# Tuning a minibinder against a putative pterin-4-alpha-carbinolamine dehydratase

The target is a putative pterin-4-alpha-carbinolamine dehydratase from Hyphomicrobiales.

Target sequence: MFRGIFRTYGSPGKRVNLKPSPGSIESQFVKETNMSERLSREARSAAVNELSGWSEVAGREAIARTFTFRDFNEAFGFMARVALVAEKSDHHPEWRNVYRTVEVVLATHDAGGVTERDIKLAEAMNAIARQFGVI

Starting binder: SSEASAESLAEMRESLREIIEDLGFTDPGELKRILERLMDNYPRNADADDADDDDDDADEEYEEAFEEYLAMFSAVIEELS

Here is the predicted structure of the unmutated complex.
């Protein structure tokens, strides 16, 4: 046992490290703590069902909502507030503003679909929109 | 949602303060850079079909919004520091 460590590491068979490597937990634990893990179809559908105004995008694993404000100043103010949230969470929307309308698509590129990060950002957007009277 | 248009500025400033505080922003320069990036990526072109004359004022609406929110961000940061 003790010798297997030395042989496997420096030789063709890197066999045994009795201690879990702290730096290599990334692949396993990150997925289980899983804010960035792609949601199952069922979990995504349930989450979107609770998100007022959001729907799944046809032909793409993403969620979308279009917000319409009273004027440009409100649309800009909404985007400015969301930008603060996005920066802090390091998660940014695909969005476009035309006058008083903000079109939003959320997906997690690294996961190839929708994750809890998308759901939480959508919730934050809805909460911010309510400050402008948009439900 | 039929409250007065845009809520009062005081209510919107308080909402922004809560967001800034909850997220832990403490540097006004950081908030300004975030707002500037939003402006840099802003699709401002669509309504320019009335651009049959000089359009130096076409961006004035965006600049007014930017200055208004920059002032609001700065005031909130001063209040929290």
């Amino acid at each position: 046992m003790f010798r297997g460590i030395f042989r496997t590491y420096g030789s063709p068979g890197k066999r045994v490290n009795l201690k879990p490597s702290p730096g290599s937990i990334e692949s396993q634990f990150v997925k289980e703590t899983n804010m960035s893990e792609r949601l199952s179809r069922e979990a995504r559908s349930a989450a979107v069902n609770e998100l007022s105004g959001w729907s799944e995008v046809a032909g793409r694993e993403a969620i979308a909502r279009t917000f319409t404000f009273r004027d440009f100043n409100e649309a800009f103010g909404f985007m400015a507030r969301v930008a603060l949230v996005a920066e802090k969470s390091d998660h940014h929307p695909e969005w476009r503003n035309v006058y008083r309308t903000v079109e939003v698509v959320l997906a997690t590129h690294d996961a190839g679909g929708v994750t809890e990060r998308d759901i939480k950002l959508a919730e934050a957007m809805n909460a911010i929109a309510r400050q402008f009277g948009v439900i | 949602s039929s409250e007065a248009s845009a809520e009062s500025l005081a209510e919107m400033r308080e909402s922004l303060r809560e967001i800034i505080e909850d997220l832990g922003f403490t540097d006004p320069g950081e908030l300004k850079r975030i707002l500037e990036r939003l402006m840099d990526n802003y699709p401002r072109n669509a309504d320019a079909d009335d651009a049959d004359d000089d359009d130096d004022d076409a961006d004035e609406e965006y600049e007014e919004a930017f200055e208004e929110y920059l002032a609001m961000f700065s005031a909130v940061i001063e209040e929290l520091s």

All structures and binding effects described here are computed rather than measured.

## Candidate 1

Q: What do the binder substitutions E7→Y in helix 1 and F66→W in helix 3 do?

A: The candidate ranks worse, so the starting design remains the baseline. Position 7 has no stable target contact either way. W66 leans on target F76, which F66 only grazes, but binder Y69 loses its hydrogen bond to target N73. The larger ring may be disturbing its neighbour.

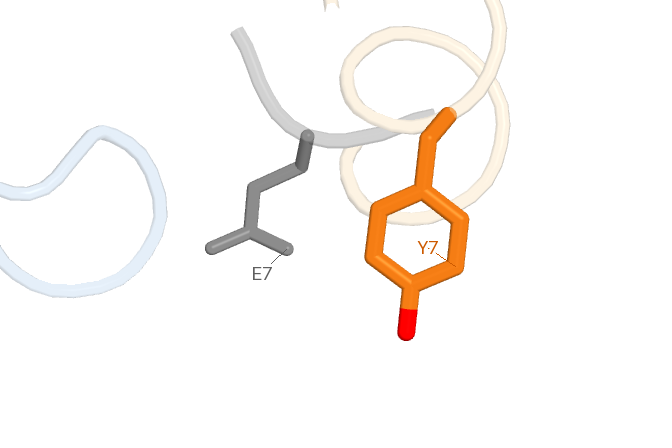
E7→Y, with the old binder overlaid on the new pose, the old side chain gray and the new orange; target residues, blue elsewhere, are too distant to draw. Only one of the repeated predictions is pictured each time, with dashes for its possible hydrogen bonds; only those that persist from model to model count as bonds in the text.

## Candidate 2

Q: How does S8→E in helix 1 fare?

A: Predicted affinity increases, and E8 joins the baseline. Serine has no lasting contact, whereas the longer glutamate just reaches target R70, suggesting a favorable charge attraction. Binder Y62 also gains a hydrogen bond to target N97, while binder Y42 leaves target F76.

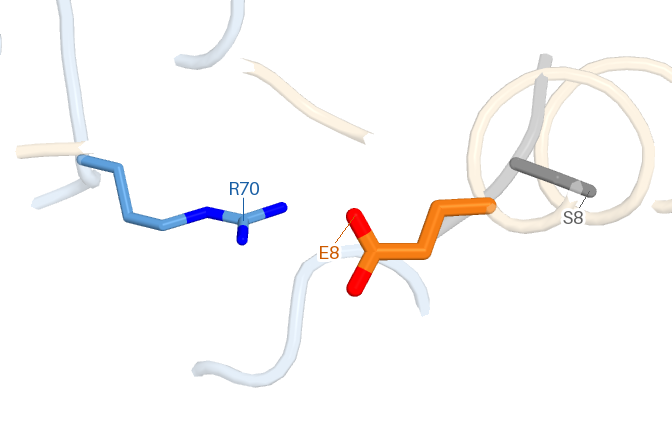
S8→E beside target R70.

## Candidate 3

Q: What follows from R44→K in a loop and F73→V in helix 3?

A: The pair comes out far behind in the prediction. Neither residue at 44 engages the target. F73 rests against target A80 and L84, contacts the shorter valine lacks, and binder Y69 lets go of target N73. Either loss could contribute.

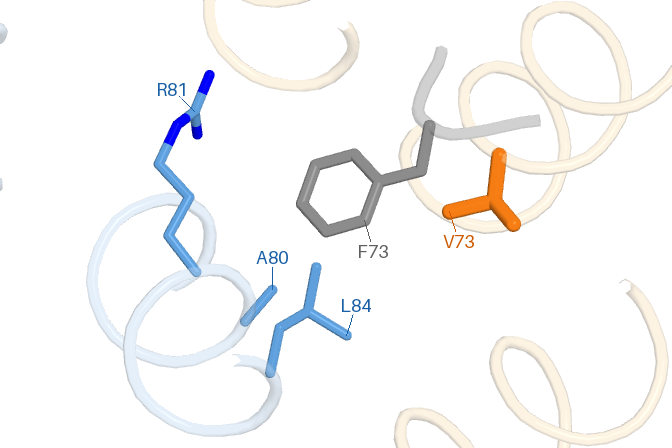
F73→V with target A80, R81 and L84.

## Candidate 4

Q: What is the effect of S15→E in helix 1?

A: The ranking is about the same, and the baseline keeps serine. Glutamate still lies against target Q131 but lacks serine's hydrogen bond to it, and binder I19 loses contact with target R81. Neither interaction appears essential.

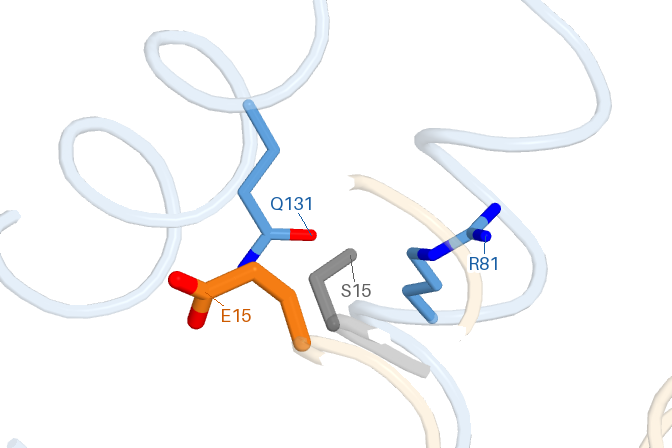
S15→E with target R81 and Q131.

## Candidate 5

Q: How does the design respond to R37→F in helix 2?

A: Predicted affinity decreases sharply. Arginine forms a salt bridge with target E87; uncharged phenylalanine cannot, and finds no stable partner. Binder L31 and L35 also lose their respective contacts with target L84 and A80, and binder Y62 its hydrogen bond to target N97. The bridge may help seat the whole helix.

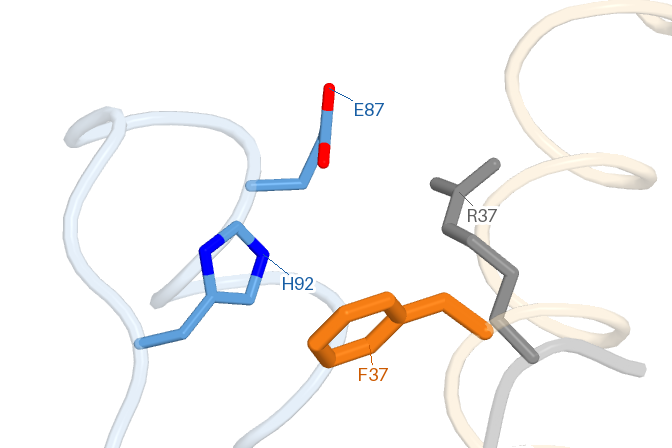
R37→F with target E87 and H92.

## Candidate 6

Q: What if S15→E comes with Y62→Q in helix 3?

A: This candidate ranks better, and both substitutions enter the baseline. E15 again touches target Q131 without a hydrogen bond. Q62 keeps tyrosine's contact with target F72 but gives up target F76 and the bond to N97, while binder Y42 returns to F76.

Since S15→E alone is neutral, Y62→Q seems to make the difference, at least alongside E15. The slimmer glutamine may leave more room for Y42.

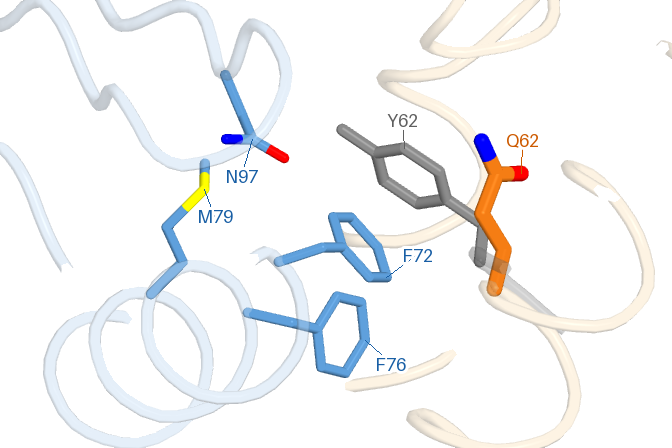
Y62→Q among target F72, F76, M79 and N97.

## Candidate 7

Q: What does R37→F do on this new baseline?

A: It ranks far worse. The ring finds target W95, but the salt bridge to target E87 is gone and the binder shifts. In helix 1, M12 and L16 lose their hold on target R81, and E8 approaches the like-charged target D71. An aromatic contact seems a poor replacement for the charge pair.

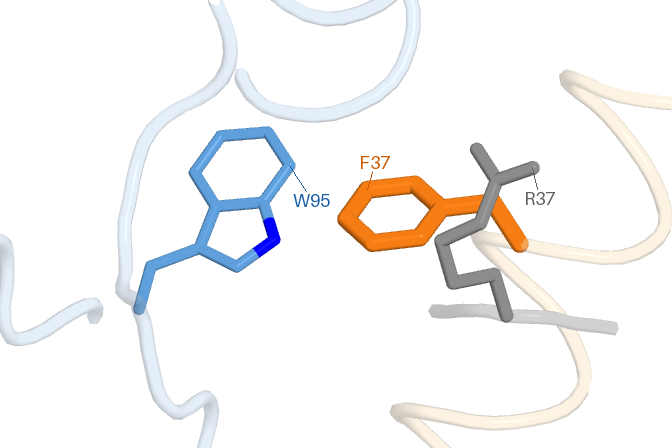
R37→F near target W95, with the old binder overlaid on the new pose.

## Candidate 8

Q: What comes of F25→L, in the loop after helix 1?

A: Predicted affinity decreases steeply. Phenylalanine spans target L84 and K88, while leucine reaches only L84. A broad ring probably covers the hydrocarbon stem of the lysine in a way that leucine, though also hydrophobic, cannot.

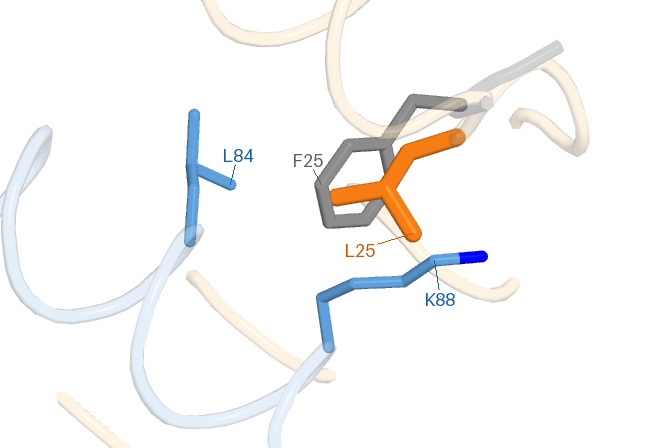
F25→L against target L84 and K88.

## Candidate 9

Q: How do L16→V in helix 1 and L31→R in helix 2 perform?

A: They finish far behind in the prediction, with no reliable placement on the target. In the baseline, L16 meets target R81 and L31 meets target L84. Valine shortens the first side chain and favors helices less, while arginine brings charge to a hydrophobic contact. Either could be responsible.

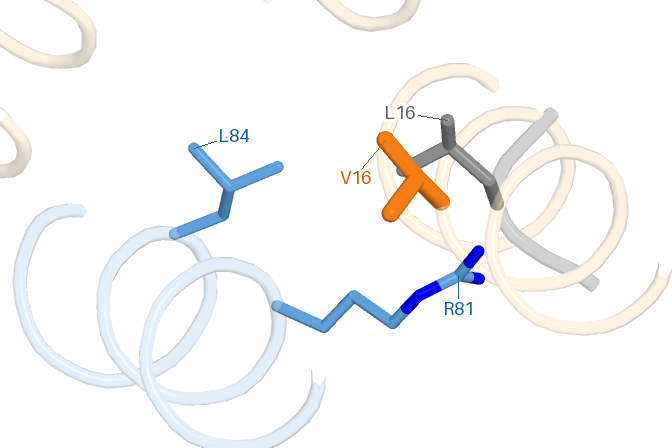
L16→V near target R81 and L84, with the variant overlaid on the earlier pose.

## Candidate 10

Q: What about G24→W in the first loop with N41→K in helix 2?

A: The candidate ranks far worse, and its bound arrangement is uncertain. G24 only brushes target K88, as N41 does target W95, so lost contacts explain little. The loop may need glycine's flexibility, or the larger side chains may not fit.

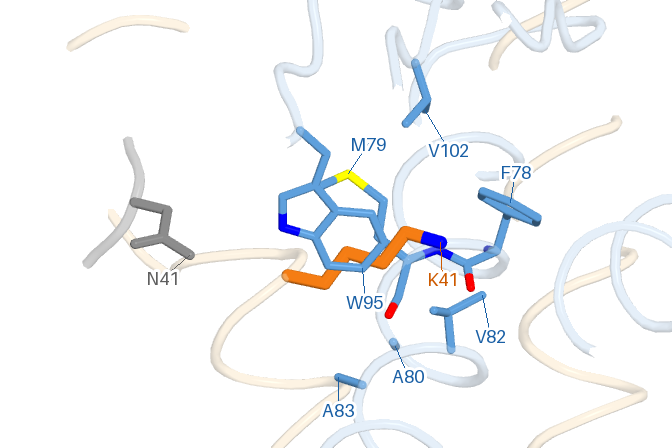
N41→K near target M79, A83 and W95, among others, with the variant overlaid on the earlier pose.

## Candidate 11

Q: Where do E15→L in helix 1 and M39→P in helix 2 lead?

A: To a large decrease in predicted affinity. L15 drops the contact with target Q131, and P39 meets target M79 and W95 instead of methionine's partner, F76. The binder shifts, and its Y42 loses a hydrogen bond to target N97. Proline may distort the helix, though its effect is not isolated.

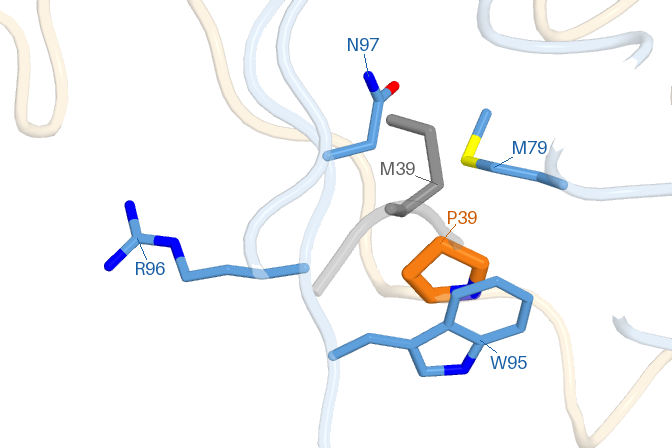
M39→P with target M79, W95, R96 and N97, the old binder overlaid on the new pose.

## Candidate 12

Q: What happens with F66→L and F73→Y, both in helix 3?

A: The prediction is roughly level, and the baseline stands. L66 settles against target F72 and F76, where F66 only skims F76. Y73 merely grazes target L84, giving up phenylalanine's fit against A80, R81 and L84. The binder shifts, and target R81 trades a hydrogen bond with binder M12 for a salt bridge with binder E15. Gains and losses may cancel.

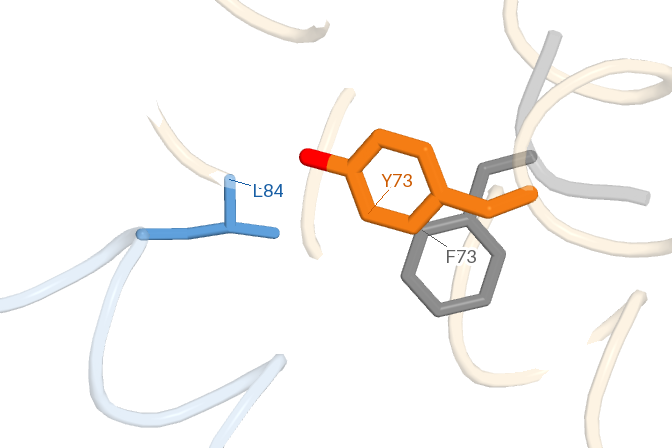
F73→Y near target L84, with the old binder overlaid on the new pose.

## Candidate 13

Q: How does R37→N in helix 2 combine with Y42→I in the following loop?

A: The combination ranks worse. Short, neutral asparagine loses the salt bridge to target E87. I42 contacts target F76, M79 and N97 but lacks tyrosine's hydrogen bond to N97. Both polar losses are plausible causes, and the first fits the R37→F results.

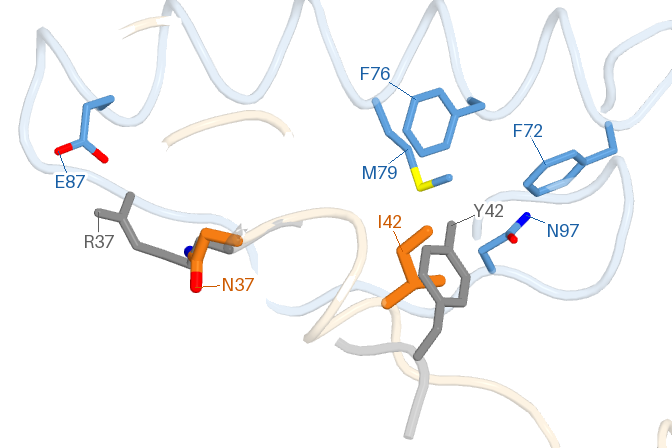
Y42→I and R37→N with target F72, F76, M79, E87 and N97.

## Candidate 14

Q: What is the result of S2→A in helix 1 and I34→L in helix 2?

A: Predicted affinity decreases greatly, and no dependable pose emerges. S2 hardly reaches target D71, whereas I34 nestles against target A83, L84 and E87. The altered branching at 34 is thus the likelier cause, although neither substitution is tested alone.

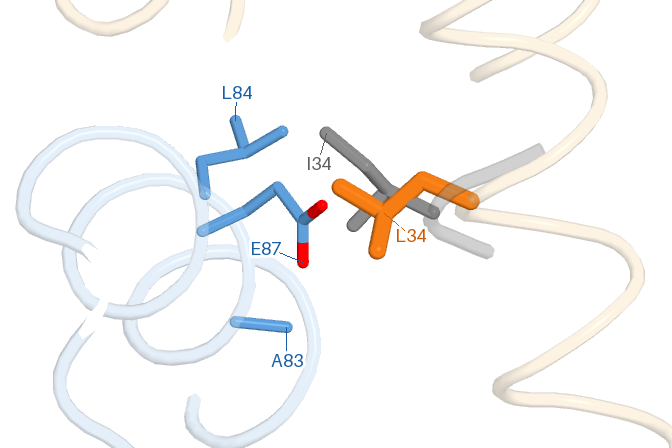
I34→L with target A83, L84 and E87.

## Candidate 15

Q: How do F25→Y in the first loop and F73→D in helix 3 compare with the baseline?

A: They rank about equal to it and are not kept. Y25 preserves the ring's contacts with target L84 and K88 and adds a hydrogen bond to the L84 backbone. D73 loses contact with target A80, R81 and L84. Either F73 is dispensable here or the tyrosine offsets its loss.

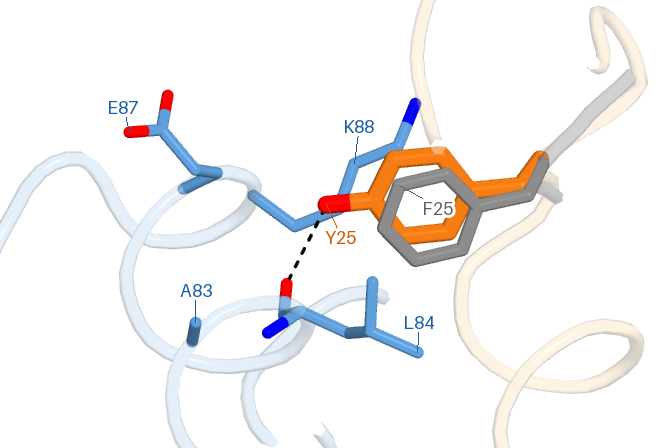
F25→Y with target A83, L84, E87 and K88, the old binder overlaid on the new pose.

## Candidate 16

Q: And F25→L with F73→L, at the same positions?

A: This pair lands far behind in the prediction, without a trustworthy pose. Both original rings touch target L84. F25→L is already costly alone, so it could account for the result without F73→L.

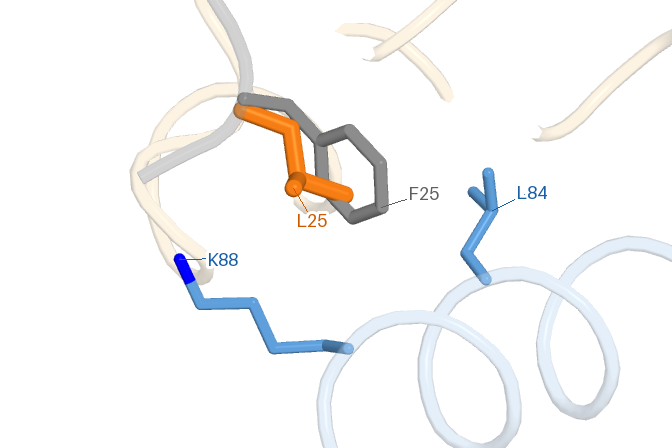
F25→L beside target L84 and K88.

## Candidate 17

Q: What do M12→E in helix 1 and A65→S in helix 3 bring?

A: The candidate comes out ahead in the prediction and becomes the baseline. A65 touches target F76; S65 instead sits against target F72 and N73, hydrogen bonding to N73. E12 only skims target R81 and F132, giving up M12's backbone hydrogen bond with R81 and its packing against target Q131 and F132.

Meanwhile, target R81 gains a salt bridge with binder E15 and contacts binder I19 in place of L16. The new polar pairings may explain the gain, but neither substitution can take sole credit.

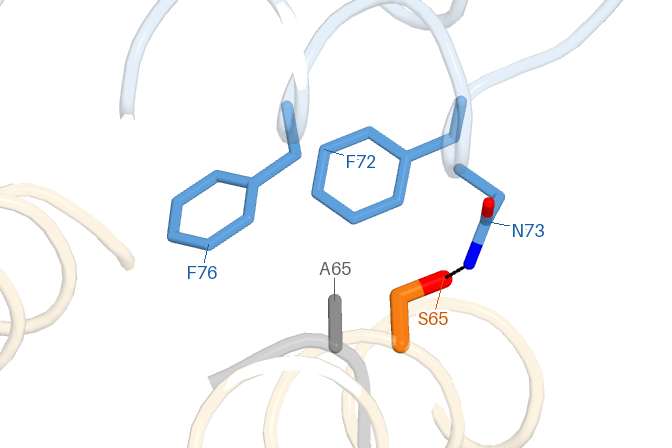
A65→S with target F72, N73 and F76.

## Candidate 18

Q: What does I20→R in helix 1 change?

A: The design ranks far worse and cannot be placed with confidence. Isoleucine lies against target L84, amid other nonpolar binder side chains. A long, charged arginine is probably hard to bury there.

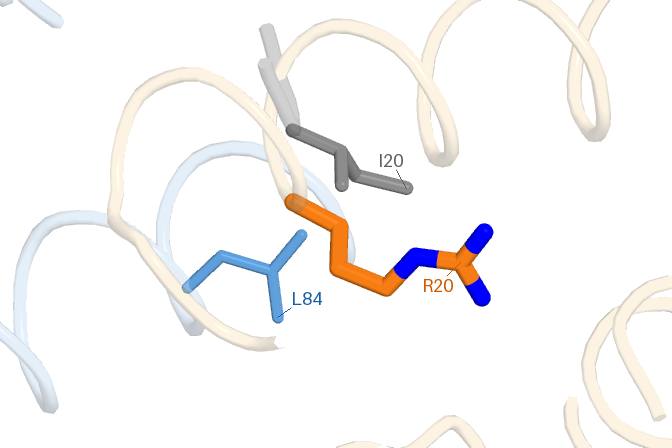
I20→R beside target L84.

## Candidate 19

Q: How do D22→E in helix 1 and R37→F in helix 2 fare together?

A: Predicted affinity decreases sharply, leaving the pose unresolved. In the baseline, D22 forms a salt bridge with target R3, and R37 with target E87. Glutamate keeps its position's charge while phenylalanine removes it. Given its earlier results, R37→F may be explanation enough.

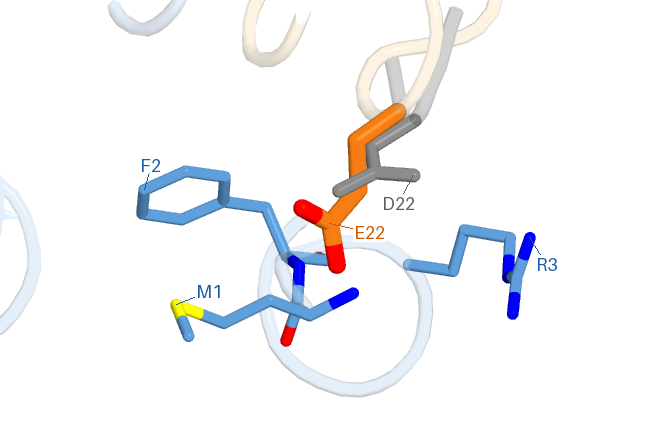
D22→E near target M1, F2 and R3, with the variant overlaid on the earlier pose.

## What this target wants from a binder

Candidate 17 is the best design, carrying S8→E, M12→E, S15→E, Y62→Q and A65→S. It ranks far better than the start, and its interface is confidently predicted.

Final binder: SSEASAEELAEEREELREIIEDLGFTDPGELKRILERLMDNYPRNADADDADDDDDDADEEQEESFEEYLAMFSAVIEELS

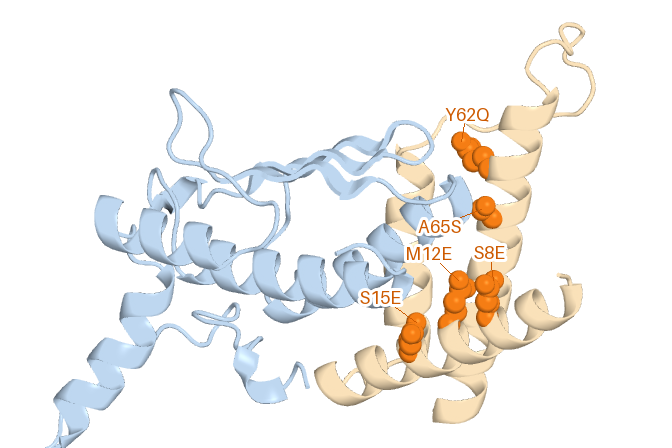
The final complex, with the target pale blue, the binder pale orange and side chains that differ from the start as orange spheres.

The predictions favor close hydrophobic cover along the target helix bearing F76 and L84. Binder I20, L23, F25, I34 and F73 surround L84, while binder L35, L38, M39, Y42 and F66 gather on F76. Binder position 25 appears to need an aromatic ring that also reaches target K88, whereas position 73 tolerates change in some combinations.

Around that core, they favor matched polar partners, most clearly binder R37 opposite target E87. The best design also sets acidic E15 and D22 against target R81 and R3, and uses S65, E68 and Y69 to hydrogen bond with target N73, and Y42 with target N97. Glutamate is preferred at binder position 8, as is glutamine at 62 alongside E15.

The predictions argue against removing the binder's charge at 37, replacing its ring at 25 with leucine, or putting arginine at 20. Paired substitutions add more tentative warnings against arginine at 31, leucine at 34, proline at 39 and bulk at 24 or 41.